Side-chain substitutions in a minibinder against a Pirellulaceae response regulator

The target was a two-component response regulator protein from Pirellulaceae.

Target sequence: MQSLHVLVIEDDVDFANTLEMTLRASHHHVTVTHNWLSVMAKLRTDDFDLIVADVETPTGNGLTALEFLNQDDAVAKIEKVFVTGRDDAETMRRCREMNAAYLHKTPRVFAELDEFVRSICNTPARVHA

Starting minibinder sequence: MSEKLRTVVFVFPRRDENGEPMLRVYTFIREEGVDPNDGAIVISRRVYPDGTVVLDSVLRFAQ

Here is the predicted structure of the unmutated complex.
Amino acid sequence: MQSLHVLVIEDDVDFANTLEMTLRASHHHVTVTHNWLSVMAKLRTDDFDLIVADVETPTGNGLTALEFLNQDDAVAKIEKVFVTGRDDAETMRRCREMNAAYLHKTPRVFAELDEFVRSICNTPARVHA
Amino acid sequence: MSEKLRTVVFVFPRRDENGEPMLRVYTFIREEGVDPNDGAIVISRRVYPDGTVVLDSVLRFAQ
Repeated sequence: MQSLHVLVIEDDVDFANTLEMTLRASHHHVTVTHNWLSVMAKLRTDDFDLIVADVETPTGNGLTALEFLNQDDAVAKIEKVFVTGRDDAETMRRCREMNAAYLHKTPRVFAELDEFVRSICNTPARVHA
Repeated sequence: MSEKLRTVVFVFPRRDENGEPMLRVYTFIREEGVDPNDGAIVISRRVYPDGTVVLDSVLRFAQ
């Protein structure tokens, strides 16, 4: 089973801990951040395969921040999944434009996240045949 | 004591779309003592070896 290096961006500590526990149970390496300065510090020092981010926070918008950071190709190429309570068409459109997955916050979201990450592990990326 | 603004700079060595080396530089300007996600201004620039600076964008996080 392939292990991914996952960056979690979520300012709700309890939800972030549950995301972390879910991913670690599938043997992934997880870094949790709760603010954008910490995100920048981690992106400077570590390489990540996947970003898991909330769209809405009390103090900002995760979509807006990652749209901004995606101007850097090194960040743009990192697979992204947004986990959010928003279900409006505009939010879904912005995720699609970023080539990011979208998961709605429901009781099933942790199982859905695990399924999504497993699909990434099974996709032959950067294959030279 | 009463100085509330902080500037934090992140520098990423990168290559642009033509393979030319450059530095991608983010400058965060925010009020100290306030939530790091609140009220920050972020300036993104590319800095080339010949001294050329390209301003890419400015982001203001919500207050």

All structures and effects on binding described here were predicted by computation, and none was measured in a laboratory.

The first mutant combined F10→I with R24→T and was expected to hurt binding severely. In the starting design, which served as the baseline, the binder's F10 lay against the helical target residues L37, M40 and A41, while its R24 touched target D72 and hydrogen-bonded to the backbone of Q71. The mutant could not be placed reliably on the target. Isoleucine lacks the broad face of a ring and threonine lacks arginine's reach, so either might have been responsible.

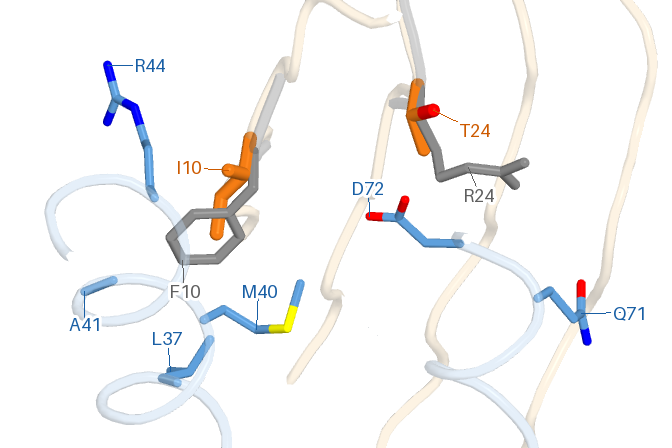
F10→I and R24→T overlaid on the baseline pose near target L37, M40, Q71 and D72, with old side chains in gray, new ones in orange and target residues in blue. Only one of the repeated predictions is pictured each time, with dashes for its possible hydrogen bonds; a bond that most other predictions lack is treated as absent in the text.

Pairing Y26→I with N37→Y was also expected to hurt greatly. The binder's Y26, on the second strand, had covered target M40, F68 and L69. Its loop residue N37 had met target N35 and W36, hydrogen-bonding to the backbone of the latter. No dependable binding geometry emerged, perhaps because isoleucine underfilled a hydrophobic patch or because tyrosine was too large for a close backbone contact.

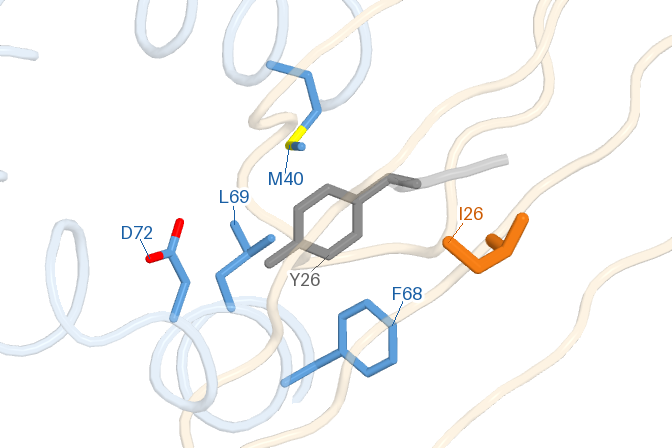
Y26→I overlaid on the baseline pose, with target M40, F68, L69 and D72.

With F10→I and R14→K, the prediction was again that binding would be badly hurt. The binder's R14 had touched target A74 and formed a salt bridge with D72, and the mutant had no well-defined position. Lysine keeps the positive charge, though with less reach and fewer ways to hydrogen-bond. The recurrence of F10→I cast suspicion on the missing ring without clearing the lysine.

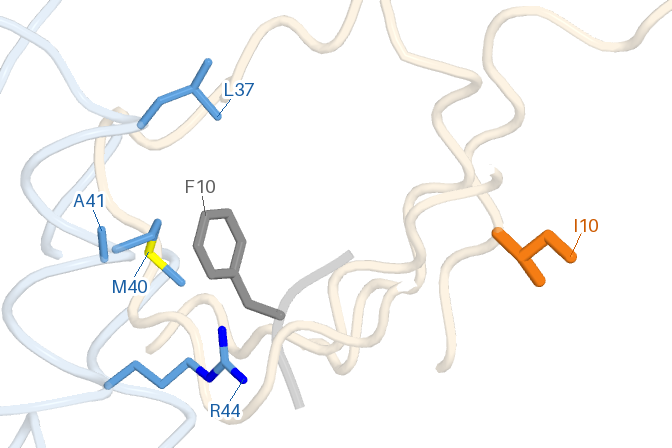
F10→I overlaid on the baseline pose, with target L37, M40, A41 and R44.

The substitutions F10→N and D38→T were together expected to hurt considerably. The binder's D38 had made a loop contact with target T59, whereas F10 had spanned three nonpolar side chains. The model could not settle on a complex. Asparagine is small and polar, and burying its amide against target L37 and M40 without hydrogen-bond partners seemed the likelier problem.

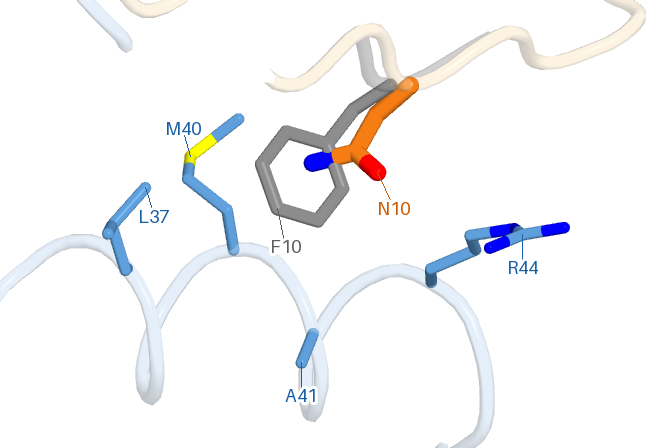
F10→N overlaid on the baseline pose, with target L37, M40, A41 and R44.

A mutant carrying F10→Q and F12→Q was expected to hurt binding heavily. These binder residues projected from the same face of the first strand, with F12 resting against target M40, L43 and R44, so the two rings flanked M40. With glutamines there, no credible arrangement was found. Flexible amides were probably poor replacements for a continuous hydrophobic surface.

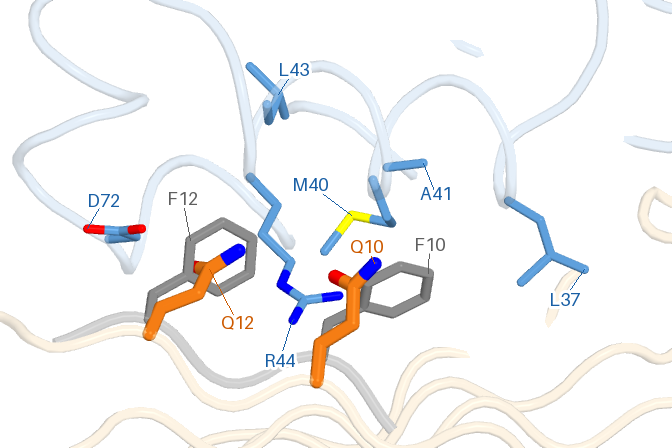
F10→Q and F12→Q overlaid on the baseline pose, with target L37, M40, A41, L43, R44 and D72.

Y26→I together with L59→K was expected to hurt by a wide margin. Both original binder side chains had touched target F68, from the second and fourth strands respectively, and the mutant's placement was uncertain. Shrinking one partner of that ring while giving another a charge plausibly spoiled the nonpolar cover around it.

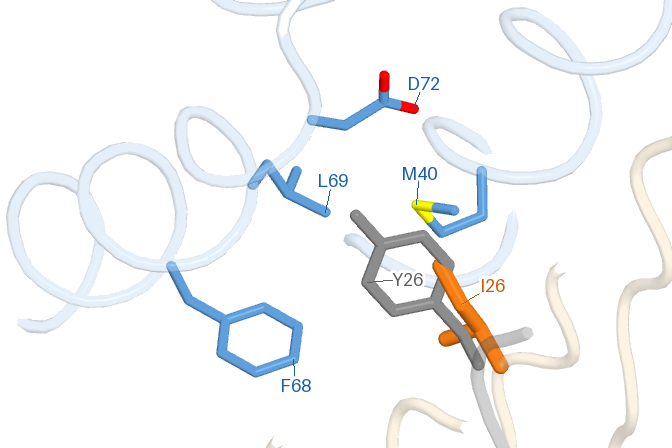
Y26→I beside target M40, F68, L69 and D72.

The combination of R24→H and L59→Y was expected to do serious harm. It exchanged the binder's contacts with target Q71 and D72 at one position, and with F68 at the other, for an unresolved interface. Histidine is shorter than arginine and usually uncharged. Tyrosine, although largely hydrophobic, may have been too bulky for the space that leucine occupied.

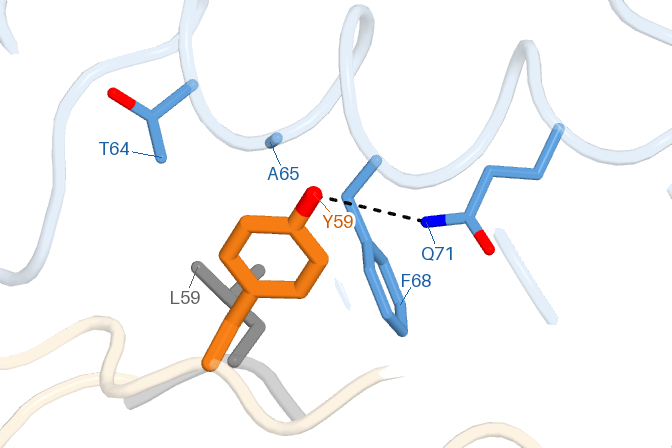
L59→Y beside target T64, A65, F68 and Q71.

R24→I with R30→F was expected neither to help nor to hurt appreciably, and the baseline was retained. The binder's I24 still touched target D72 but could not hydrogen-bond to Q71. Its F30, like the arginine before it, only grazed target L37, and its P36 lost contact with target N35. Arginine at position 24 thus appeared dispensable, which pointed toward F10→I and L59→Y as the more damaging halves of the earlier pairs involving R24.

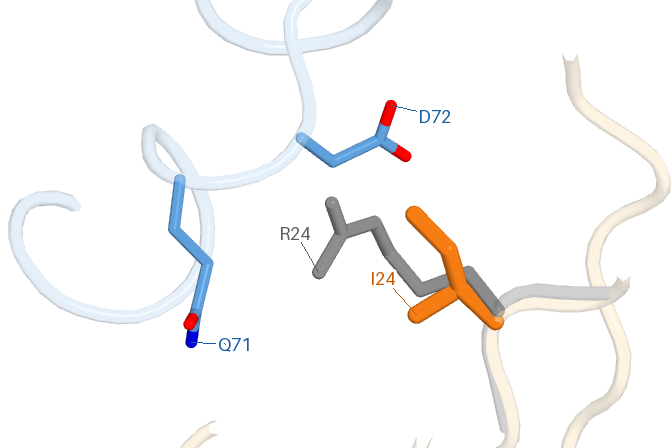
R24→I beside target Q71 and D72.

Making F12→V and F28→M together was expected to hurt binding sharply. The binder's F12 had reached target M40, L43 and R44, and its F28 had lain against L37 and M40. The mutant yielded no trustworthy complex. Both replacements were hydrophobic, which suggested that side-chain size and shape around target M40 mattered as well.

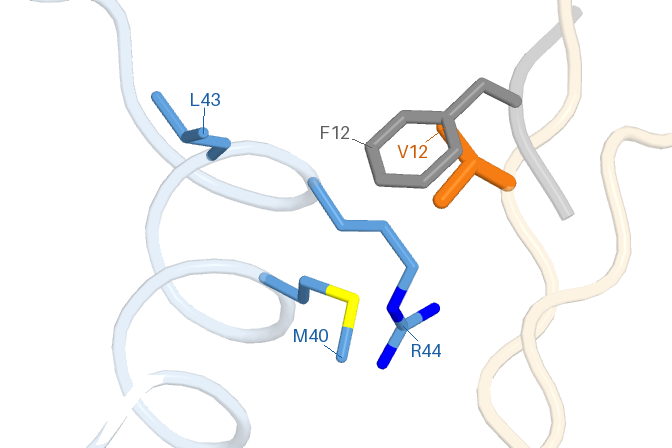
F12→V beside target M40, L43 and R44.

N37→A combined with S44→T was expected to hurt, plainly though less drastically. Alanine removed the side chain with which the binder's N37 could hydrogen-bond to the backbone of target W36. Threonine added a methyl branch where the binder's S44 had sat against target F68. The binding geometry was again uncertain, leaving a lost hydrogen bond and crowding as possible explanations.

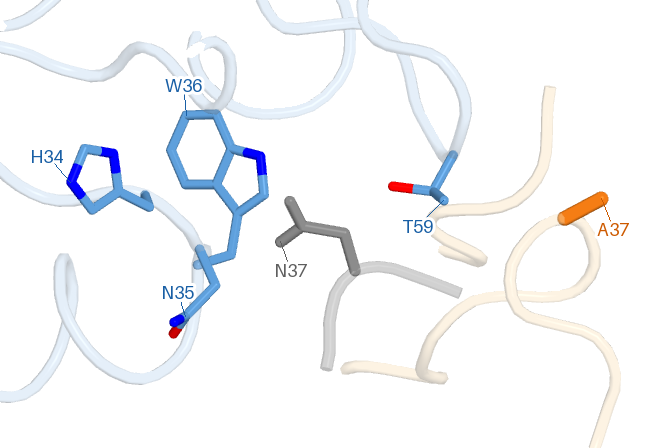
N37→A overlaid on the baseline pose, with target H34, N35, W36 and T59.

The mutant with V11→P and N37→D was expected to help greatly, and it became the baseline. The binder's V11 had only brushed target R44, whereas P11 lay against it and formed a hydrogen bond through its own backbone. Proline's restricted geometry may have held its carbonyl in a suitable orientation. The binder's D37 kept asparagine's contacts with target N35 and W36, including the backbone hydrogen bond, and its negative charge may have suited the start of the target helix, where backbone NH groups are exposed. Elsewhere, binder F28 gained contact with target W36 and binder L59 with target A65, while R24 lost its hydrogen bond to target Q71. The benefit could not be divided between the two substitutions.

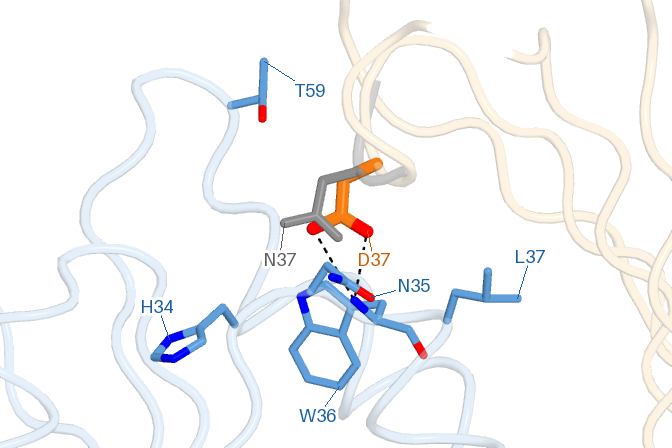
N37→D beside target H34, N35, W36, L37 and T59.

On this baseline, F10→N with L59→R was expected to hurt substantially. The binder's F10 had still covered target L37, M40 and A41, and its L59 had touched both A65 and F68. The mutant could not be positioned with any certainty. Putting polar groups into two hydrophobic contacts was presumably more than the improved interface could tolerate.

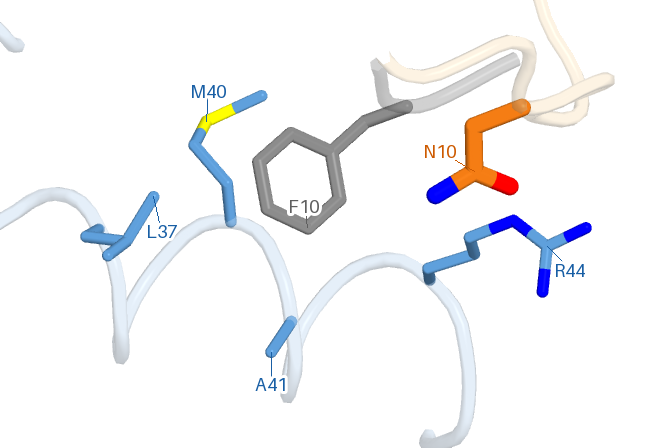
F10→N overlaid on the baseline pose, with target L37, M40, A41 and R44.

Introducing S57→Y and L59→Y was expected to hurt binding markedly. The binder's S57 had fitted against target F68 and hydrogen-bonded to Q71, next to L59 on the same face of the fourth strand. No convincing complex was obtained. Two large rings there may have held the binder's sheet away from the target helix, and tyrosine's hydroxyl would lie far from where serine's had been.

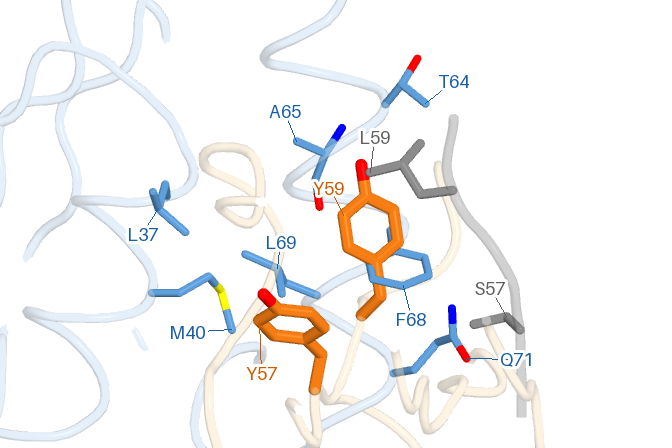
S57→Y and L59→Y overlaid on the baseline pose, with target residues including T64, A65, F68 and Q71.

For S57→F with A62→V, the expectation was likewise that binding would be hurt a great deal. Phenylalanine removed the hydroxyl that binder S57 had offered to target Q71 and added bulk beside F68. The binder's A62 had only skimmed target T59 and N61. The mutant's placement was unreliable, and because position 62 was peripheral, the ring at position 57 seemed the more probable cause.

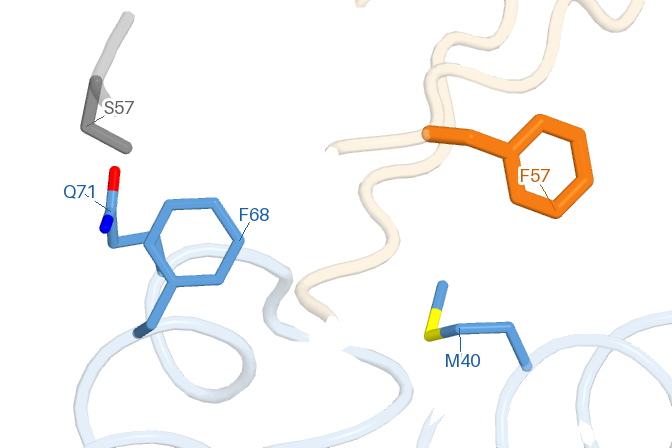
S57→F overlaid on the baseline pose, with target M40, F68 and Q71.

R30→W and S44→A were together expected to help clearly, and this mutant was carried forward as the baseline. The binder's W30 lay against target L37, as R30 had in the preceding baseline, and its A44 preserved the contact with target F68. A broad indole and a small methyl group plausibly suited these nonpolar partners better than a charge and a hydroxyl. Binder R24 also gained a salt bridge with target D72, although binder V8, F28 and P36 lost contact with target L37, W36 and N35, respectively. The contacts did not reveal which substitution mattered more.

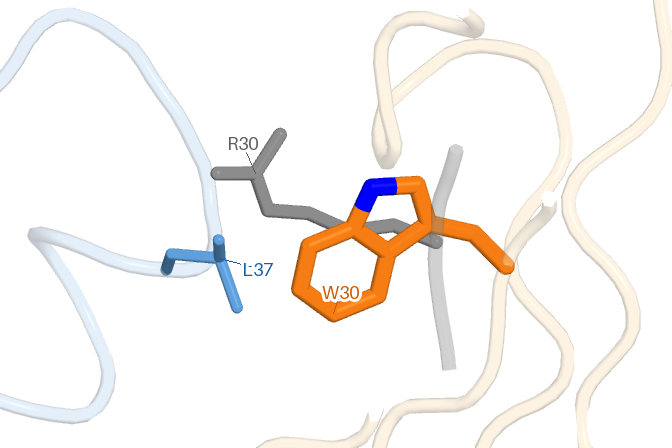
R30→W beside target L37.

F61→M with A62→Y was expected to make little difference, so the baseline stood. The binder's F61 had touched target W36, N61 and A65, of which M61 kept only W36. The backbone of binder A62 had hydrogen-bonded to target N61, whereas Y62 made only glancing contact with it. That these losses cost so little suggested some tolerance at the binder's C-terminal end.

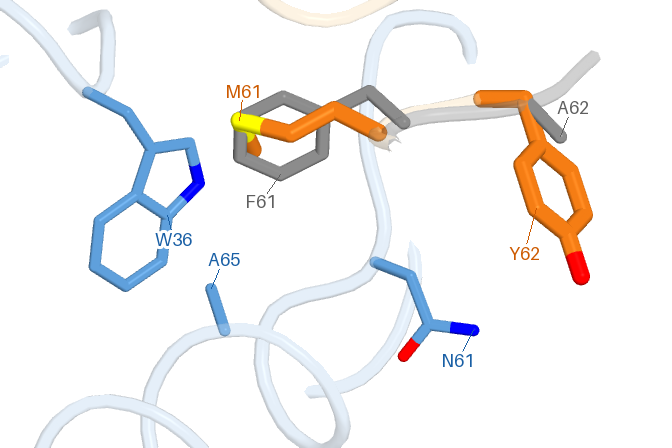
F61→M and A62→Y beside target W36, N61 and A65.

The pair F12→Y and Y26→L was expected to hurt severely. The binder's F12 had met target M40, L43 and R44, and its Y26 had met M40, F68 and L69. In the mutant the binder shifted, and neither new residue held a consistent contact. The salt bridge from binder R24 to target D72 disappeared, as did the contact of binder S57 with target F68. An added hydroxyl at position 12 or the loss of the ring at position 26 could have unsettled the central fit.

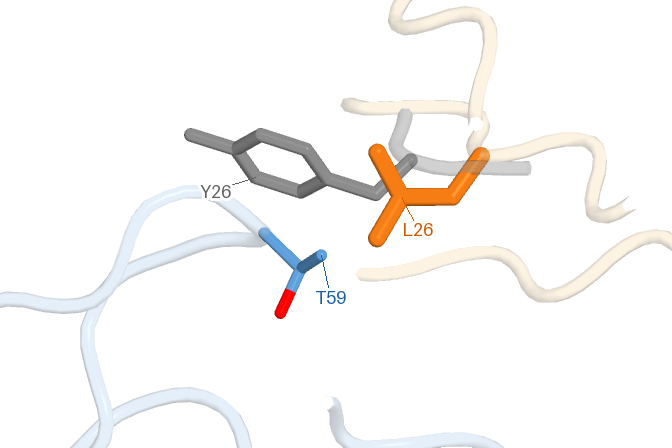
Y26→L, with the earlier binder laid onto the new pose and target T59 drawn.

F12→M combined with F61→H was expected to hurt binding strongly. The binder's M12 retained the contacts with target M40, L43 and R44, but its H61 no longer held on to target W36, N61 or A65. Binder Y26 gained a hydrogen bond to target D72, while R24 lost its salt bridge there and S57 came away from target F68. Since methionine had been tolerated at position 61, histidine's polarity may have been the difficulty, although M12 could also have fitted less snugly than a ring.

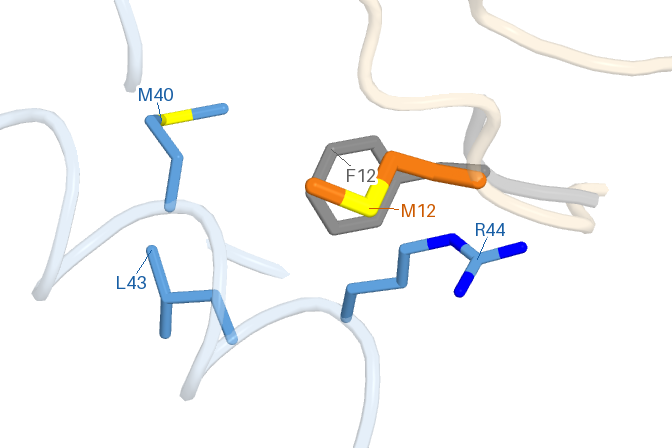
F12→M beside target M40, L43 and R44.

The best design overall carried V11→P, R30→W, N37→D and S44→A. It was predicted to bind far better than the starting design, with a confidently modelled interface.

Final minibinder sequence: MSEKLRTVVFPFPRRDENGEPMLRVYTFIWEEGVDPDDGAIVIARRVYPDGTVVLDSVLRFAQ

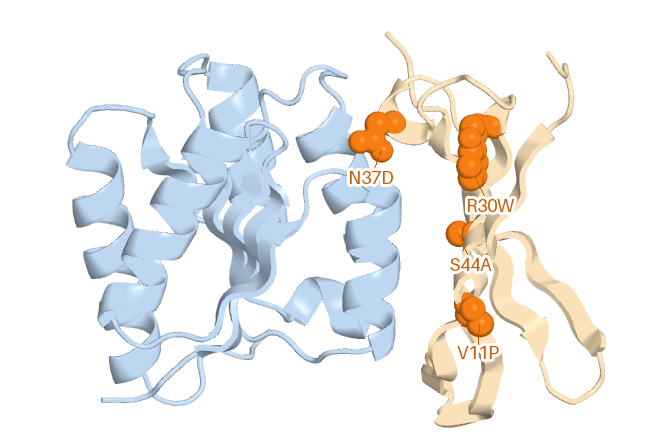
The final complex, with the target in pale blue, the binder in pale orange and the side chains that differ from the start as orange spheres.

For this target, the predictions favored a hydrophobic sheet face laid across helical residues L37, M40, L43, F68 and L69. The binder's aromatic F10, F12, Y26 and F28 carried that contact, all converging on target M40, with W30 extending it at L37. Around target F68, they favored compact binder side chains: V42, A44, L59 and S57, whose hydroxyl also reached target Q71. At the edges, the preferred design set P11 against target R44, D37 at the backbone of target W36, and R14 and R24 beside target D72. A hydrophobic residue at binder position 61 suited target W36, while positions 24 and 62 showed some latitude.

The predictions disfavored shrinking the central aromatic residues or making them polar, placing rings at binder positions 57 or 59, putting a charge at 59, and giving up the short hydrogen-bonding side chain at 37. Because every mutant carried two substitutions, these preferences rested on recurring patterns and modelled contacts, with no single substitution tested alone.